Researcher: The target is the DUF982 domain-containing protein from Kaistia.

Target sequence: MNHKFAPVYLWNSDGKQFAVSDVLRVAKWLTELWPAEYRGTDRHIEAMEICLLELEGNATPDDVRALFVEAAFEADLLAVDLLA

Starting minibinder: MSLNVENLKKNPKNIKLVEEIEEKFKIVFEYISKYGGKPSTPELKEYAKEMLKIVEEAEKLVDKLEYTEEVENEMKVLRARVQIEKEILRIQIQ

The predicted pose of the binder on its target:
Amino acid sequence: MNHKFAPVYLWNSDGKQFAVSDVLRVAKWLTELWPAEYRGTDRHIEAMEICLLELEGNATPDDVRALFVEAAFEADLLAVDLLA
Amino acid sequence: MSLNVENLKKNPKNIKLVEEIEEKFKIVFEYISKYGGKPSTPELKEYAKEMLKIVEEAEKLVDKLEYTEEVENEMKVLRARVQIEKEILRIQIQ
Repeated sequence: MNHKFAPVYLWNSDGKQFAVSDVLRVAKWLTELWPAEYRGTDRHIEAMEICLLELEGNATPDDVRALFVEAAFEADLLAVDLLA
Repeated sequence: MSLNVENLKKNPKNIKLVEEIEEKFKIVFEYISKYGGKPSTPELKEYAKEMLKIVEEAEKLVDKLEYTEEVENEMKVLRARVQIEKEILRIQIQ
């Protein structure tokens, strides 16, 4: 496996969606692009920790995706389809 | 983007250390943003080795920060970022 997972869609402040589908892109979001209000929450820290474990070969890309989704939801970044 | 380190900066002994850590993370972030995930060439491997030295310097500075319970979460974020960036760069060097 090459650090990829099914896409997670995020909103930016301009209302555009961005797809995140690999652990390297997750790391960029968690380390540099994370909203200031949500830096250092338990969800943010948990997502960073699972990201590291995957990079070390001790977790899967899907493990990262799951915890990244939880952190992104807390931070109001997650593009969620409310009505189909 | 700056780190959220406001509680760390309340201790004057940490202010210069935090500034140095932020500068090093900025340099490494610029590299990872441009070249992370791209096929490694010999030139990119050498650049990644230089970036790894910068992250290792940042790690030593993080180890010098004075810890209190108030800064626990800020410290966890800094330590996780150090280790994440080390692993990204190690992968690039392979």

Modeller: All structures and binding outcomes here are computer predictions, not measurements.

Researcher: What does the replacement I84M do to the binder?

Modeller: Predicted affinity decreases sharply. On binder helix 4, I84 sits against the target's T31, M48, C51 and L52. Methionine keeps all but T31, while binder R81 gains packing against target E32. A flexible chain may fit this largely nonpolar patch less well than branched isoleucine. The starting design stays.

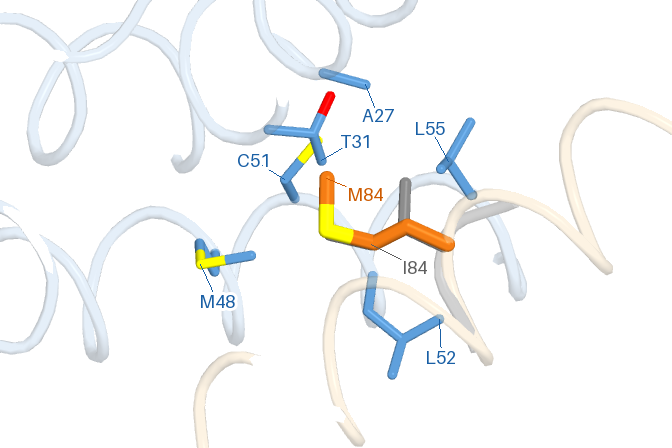
I84M near target T31, M48, C51 and L52, with the old side chain gray, the new one orange and target residues blue. These views use one predicted model apiece and draw its polar contacts as dashes; the description keeps to bonds found in a majority of the models.

Researcher: How about M1E, S2A, Q83M and E87K together?

Modeller: That design scores below the start. The binder's N-terminal loop loses M1's packing against target E32, L33 and R39, and S2's backbone hydrogen bond to R39. On helix 4, positions 83 and 87 keep their partners, so the loop may be responsible, though no replacement is isolated.

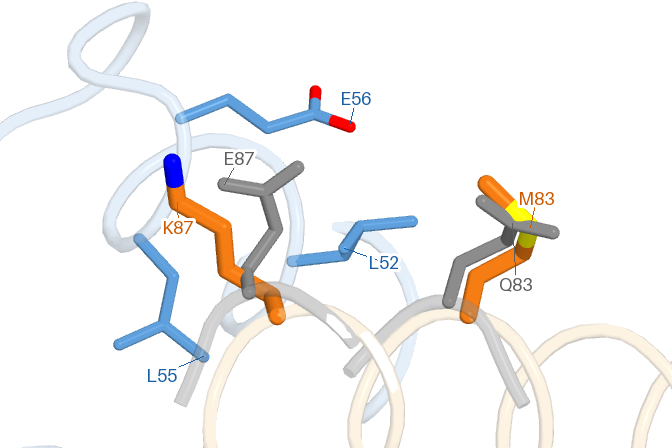
E87K and Q83M beside target L52, L55 and E56.

Researcher: And A80T, R81A, I84Q and E85M, all on helix 4?

Modeller: The modelled interaction gets much weaker, and the binder sits differently. Alanine gives up R81's salt bridge to target E32 and hydrogen bond to the T31 backbone. Position 80 moves from target M48 to L24 and L55, and M85 meets target L52. Binder Q84 hydrogen-bonds to the target's M48 backbone, but its polar amide may suit that greasy neighbourhood poorly.

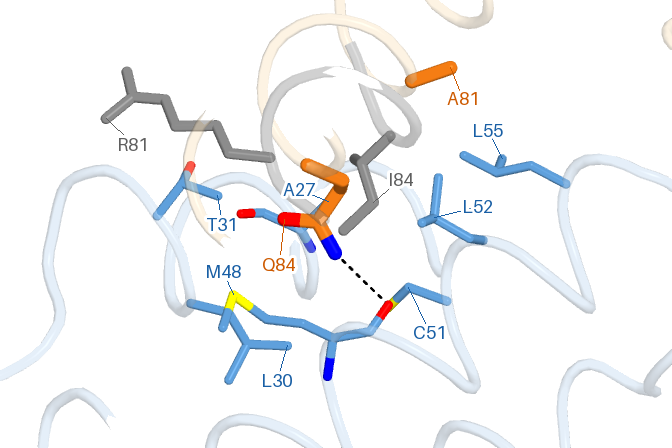
I84Q and R81A with target T31, M48, L52 and L55.

Researcher: What happens with V77S alone?

Modeller: It is expected to reduce affinity greatly. V77, on helix 4, nestles against target H44, I45 and M48, whereas serine only grazes H44 and M48. The small polar side chain probably leaves this patch underfilled.

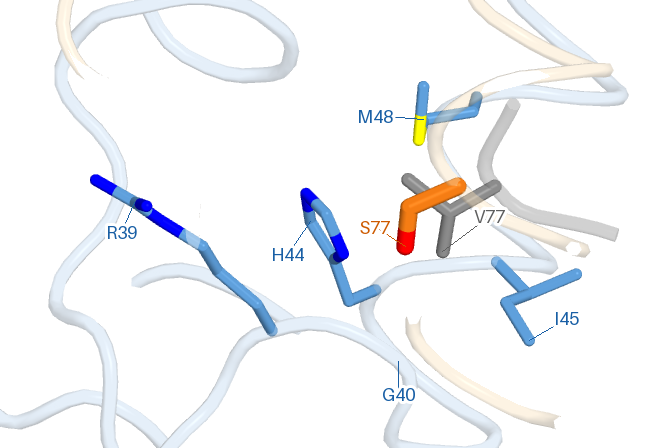
V77S facing target H44, I45 and M48.

Researcher: What about E22Q, on helix 2?

Modeller: Predicted affinity is essentially unchanged, so the replacement is not kept. Neither side chain makes lasting contact with the target. Binder I84 loses its contact with target T31 here, which suggests that this loss alone does not explain the I84M result.

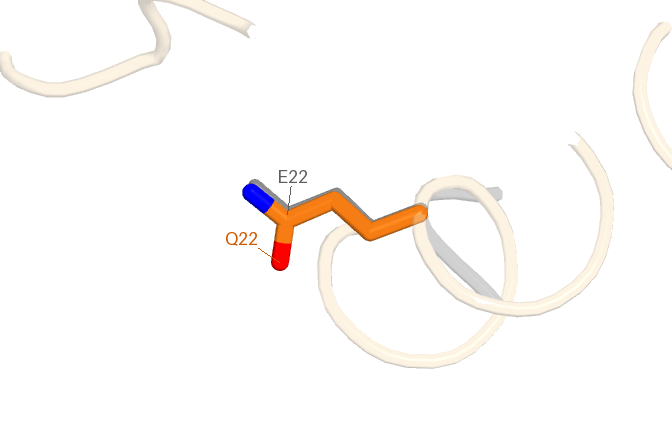
E22Q, with no target residue near enough to draw.

Researcher: How does Q83I fare?

Modeller: It scores about level with the start, which remains the best design so far. Q83 lies against target L52, while isoleucine meets target A27 in a different binding arrangement. The contacts do not explain why the two come out alike.

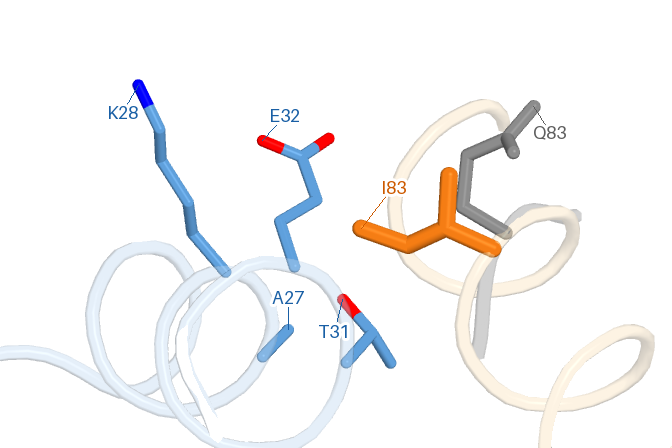
Q83I near target A27, K28 and T31, with the old binder laid onto the new pose.

Researcher: What comes of V77S, I84V, E87D and I88E?

Modeller: Predicted affinity decreases steeply, and the binder cannot be placed reliably. The original helix 4 residues cover target side chains including L24, I45, M48, L52 and L55. V77S is already costly alone, and putting a charge where I88 meets target L24 may add to the cost.

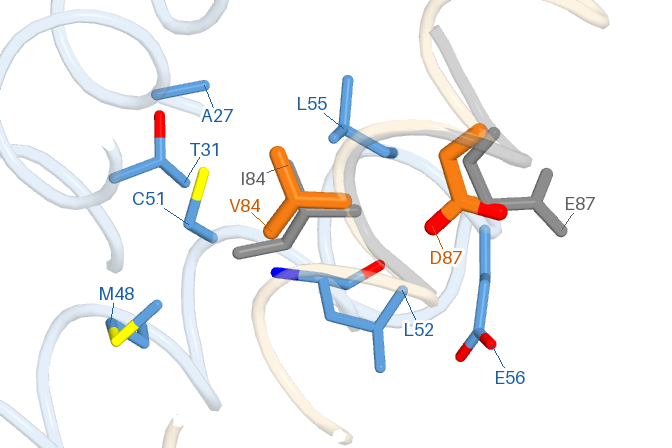
I84V and E87D laid onto the earlier design's pose, near target M48, L52, L55 and E56.

Researcher: And K76Y, R81Q, I84M and E87A?

Modeller: This design scores far below the start, with too uncertain a placement to read new contacts. Originally, binder K76 leans on target I45 and binder R81 pairs with target E32. Glutamine lacks the charge for that pairing, and I84M is unfavorable alone, so both are plausible contributors.

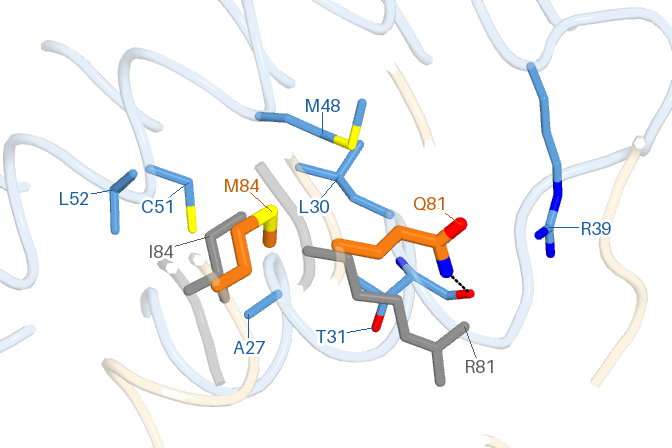
I84M and R81Q with target T31, R39, M48 and L52.

Researcher: What does V77A do?

Modeller: The modelled interaction becomes much weaker. Alanine loses valine's contact with target H44 and only brushes I45 and M48. Elsewhere, binder E85 comes near the like-charged target E32, and binder I84 leaves target T31. Since alanine and serine both fare badly, lost bulk is a likelier cause than polarity.

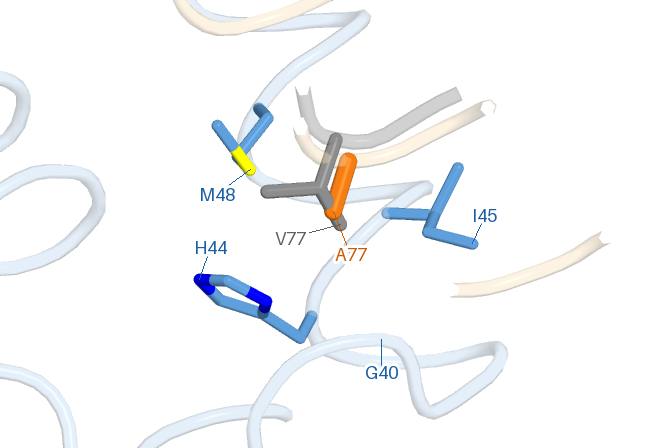
V77A beside target H44, I45 and M48.

Researcher: How about N4D, K76R, E85G and E87R?

Modeller: Together they are expected to reduce affinity substantially. Binder R76 adds a salt bridge to target E49, R87 adds a hydrogen bond to the target's L55 backbone, and position 4 still touches target R39, although I84 loses target T31. These contacts hardly explain the drop. Glycine at 85 may destabilize helix 4.

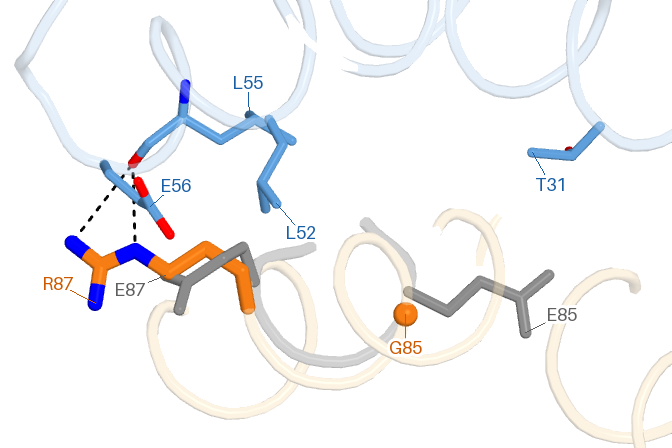
E87R and E85G with target T31, L52, L55 and E56.

Researcher: What about N4D, F29R, S33Q and E87I?

Modeller: Predicted affinity decreases markedly. On helix 2, F29 rests against target K28 and E32, and arginine keeps only E32. Binder Q33 gains a hydrogen bond to that glutamate while binder R81 loses its salt bridge to it, perhaps through competition. Binder I84 also slips off target T31, while positions 4 and 87 keep their packing partners.

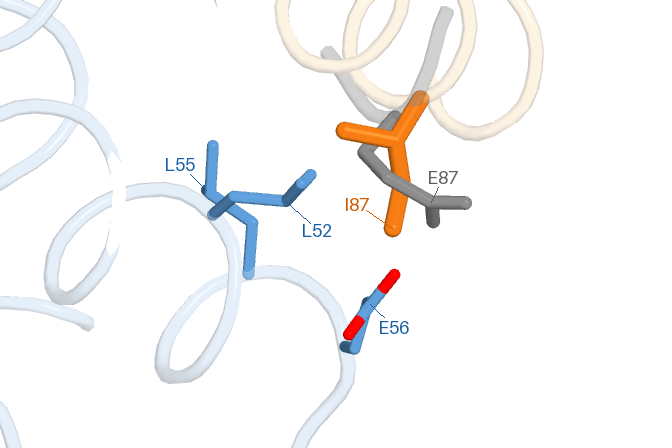
E87I next to target L52, L55 and E56.

Researcher: And R81Y by itself?

Modeller: It scores far below the start. Tyrosine still lies against target T31, but loses both the hydrogen bond to that residue's backbone and the salt bridge to target E32. This suggests that bulk cannot substitute for arginine's positive charge and hydrogen-bond donors.

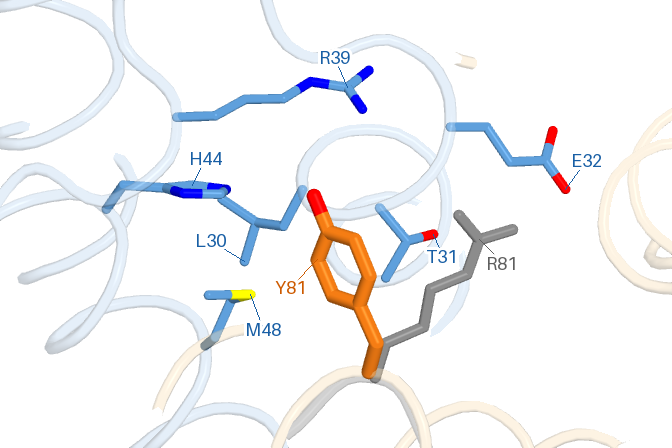
R81Y near target T31, E32 and R39.

Researcher: What happens with S2Q, N4Q, I84M and I88Y?

Modeller: The modelled interaction gets weaker. The binder shifts, and its loop positions 2 and 4 let go of target R39. M84 spreads onto target A27 and L30, while position 88 trades target L24 for I45, M48 and a hydrogen bond to E49. The new contacts apparently do not make up for the original arrangement.

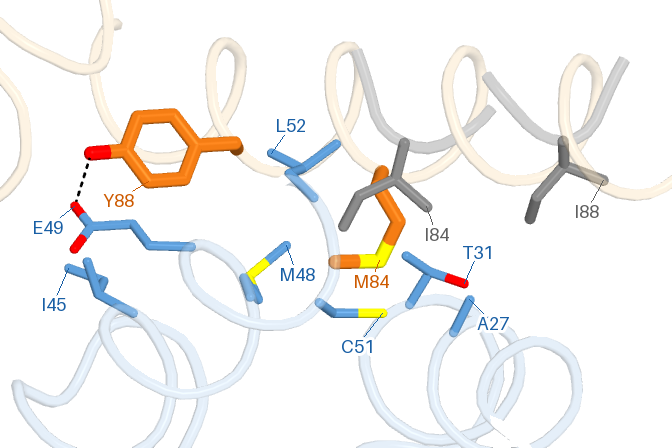
I84M and I88Y among target I45, M48, E49 and L52.

Researcher: What does E87Q do?

Modeller: Predicted affinity increases, making this the best design so far. On helix 4, E87 rests against target L55 and E56, bringing two negative charges close. Glutamine keeps that packing, removes the charge and donates a hydrogen bond to the L55 backbone. Both relief of repulsion and the new bond probably help. Earlier designs lacking this charge carry other replacements that may mask a benefit.

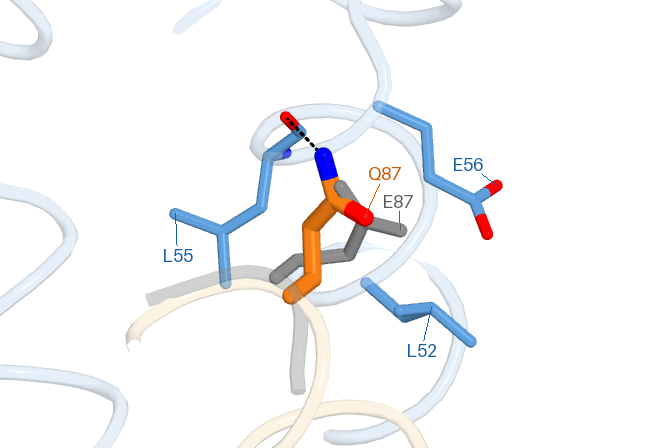
E87Q beside target L52, L55 and E56.

Researcher: With E87Q carried forward, how do S2A, R81E, Q83N and I84K fare?

Modeller: That design scores far below the best design so far, and no dependable binding arrangement emerges. Glutamate at 81 would face target E32, arginine's former partner, and lysine at 84 would bring a charge against target M48 and L52. Either could plausibly disrupt the interface.

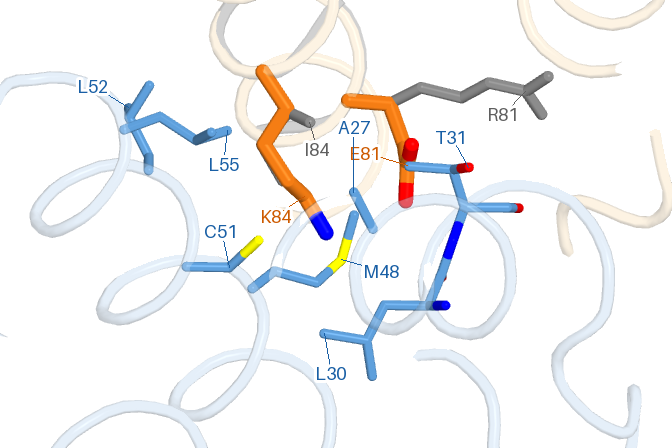
I84K and R81E laid onto the earlier design's pose, near target T31, M48 and L52.

Researcher: And L3W, K76L, A80Q and E85T?

Modeller: They are expected to reduce affinity. Binder L3 only skims target R39, but tryptophan reaches the target's M1, H3, L55 and E56 in a different pose, hydrogen-bonding to the L55 backbone. Positions 76 and 80 move from target I45 and M48 toward L24. The loop's gains may not repay the displacement of helix 4.

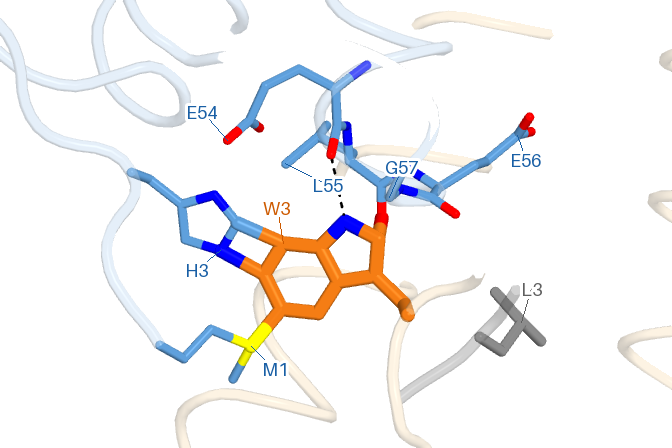
L3W near target M1, H3, L55 and E56, with the old binder laid onto the new pose.

Researcher: How about V77Y, A80L, I84T and I91T?

Modeller: Predicted affinity decreases greatly. Tyrosine at 77 keeps target M48 but exchanges H44 and I45 for T31 and R39, hydrogen-bonding to the T31 backbone. Threonine at 84 makes only glancing contact with isoleucine's patch. Binder L80 adds target I45 and E49, position 91 stays marginal, and the N-terminal loop rearranges its hydrogen bonds. Disturbed packing at 77 and 84 seems the likeliest cause.

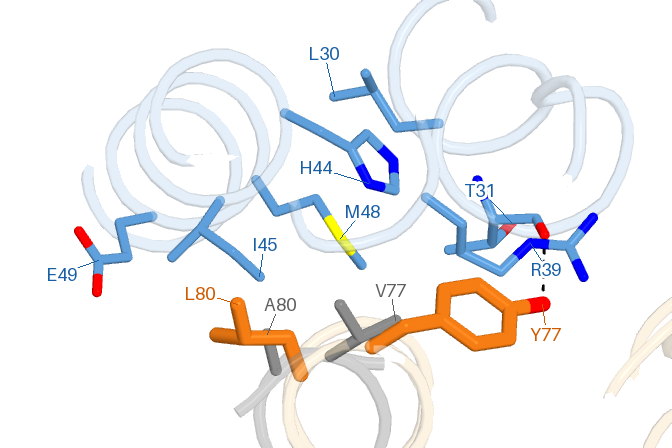
V77Y and A80L with target T31, R39, I45, M48 and E49.

Researcher: What comes of N4G, G36A, Y47R and A80L?

Modeller: The modelled interaction gets stronger than with E87Q alone, and all four are kept. Where binder A80 touches target M48, leucine also reaches E49. Glycine at 4 gives up a hydrogen bond to the target's A36 backbone and most contact with R39, and binder R81 now lies near that like-charged arginine. Binder loop position 36 still only grazes target L24, and position 47, on helix 3, has no lasting contact. Fuller packing by L80 is a reasonable explanation, but its effect is not isolated.

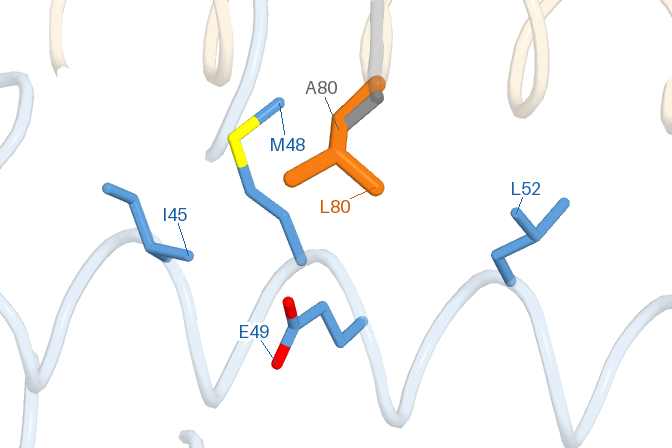
A80L beside target I45, M48, E49 and L52.

Researcher: Which design is best overall?

Modeller: That one, carrying N4G, G36A, Y47R, A80L and E87Q. It scores far above the start, and its interface is predicted with confidence.

Final sequence: MSLGVENLKKNPKNIKLVEEIEEKFKIVFEYISKYAGKPSTPELKERAKEMLKIVEEAEKLVDKLEYTEEVENEMKVLRLRVQIEKQILRIQIQ

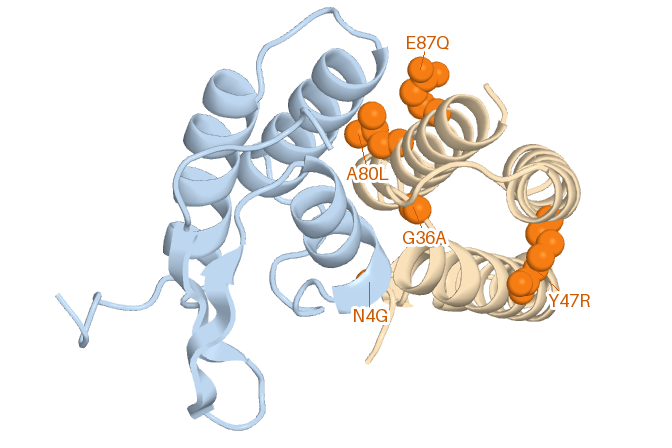
The final complex, with the target pale blue, the binder pale orange and side chains that differ from the start as orange spheres.

Researcher: What does this target want from a binder?

Modeller: The predictions favor a nonpolar face on helix 4, with branched V77 against target H44, I45 and M48, and I84 against target M48 and L52. Leucine fits at 80, binder I88 and I91 cover the target's L24 and L55, and F29 on helix 2 rests on target K28, E32 and L33. Around that face, they favor arginine at 81 to pair with target E32, and neutral glutamine at 87 to hydrogen-bond to the target's L55 backbone.

They argue against shrinking 77, methionine at 84, losing arginine at 81 and placing a negative charge beside target E56. Polar residues at 84 and glycine within helix 4 also look unfavorable, though that evidence comes only from combined replacements.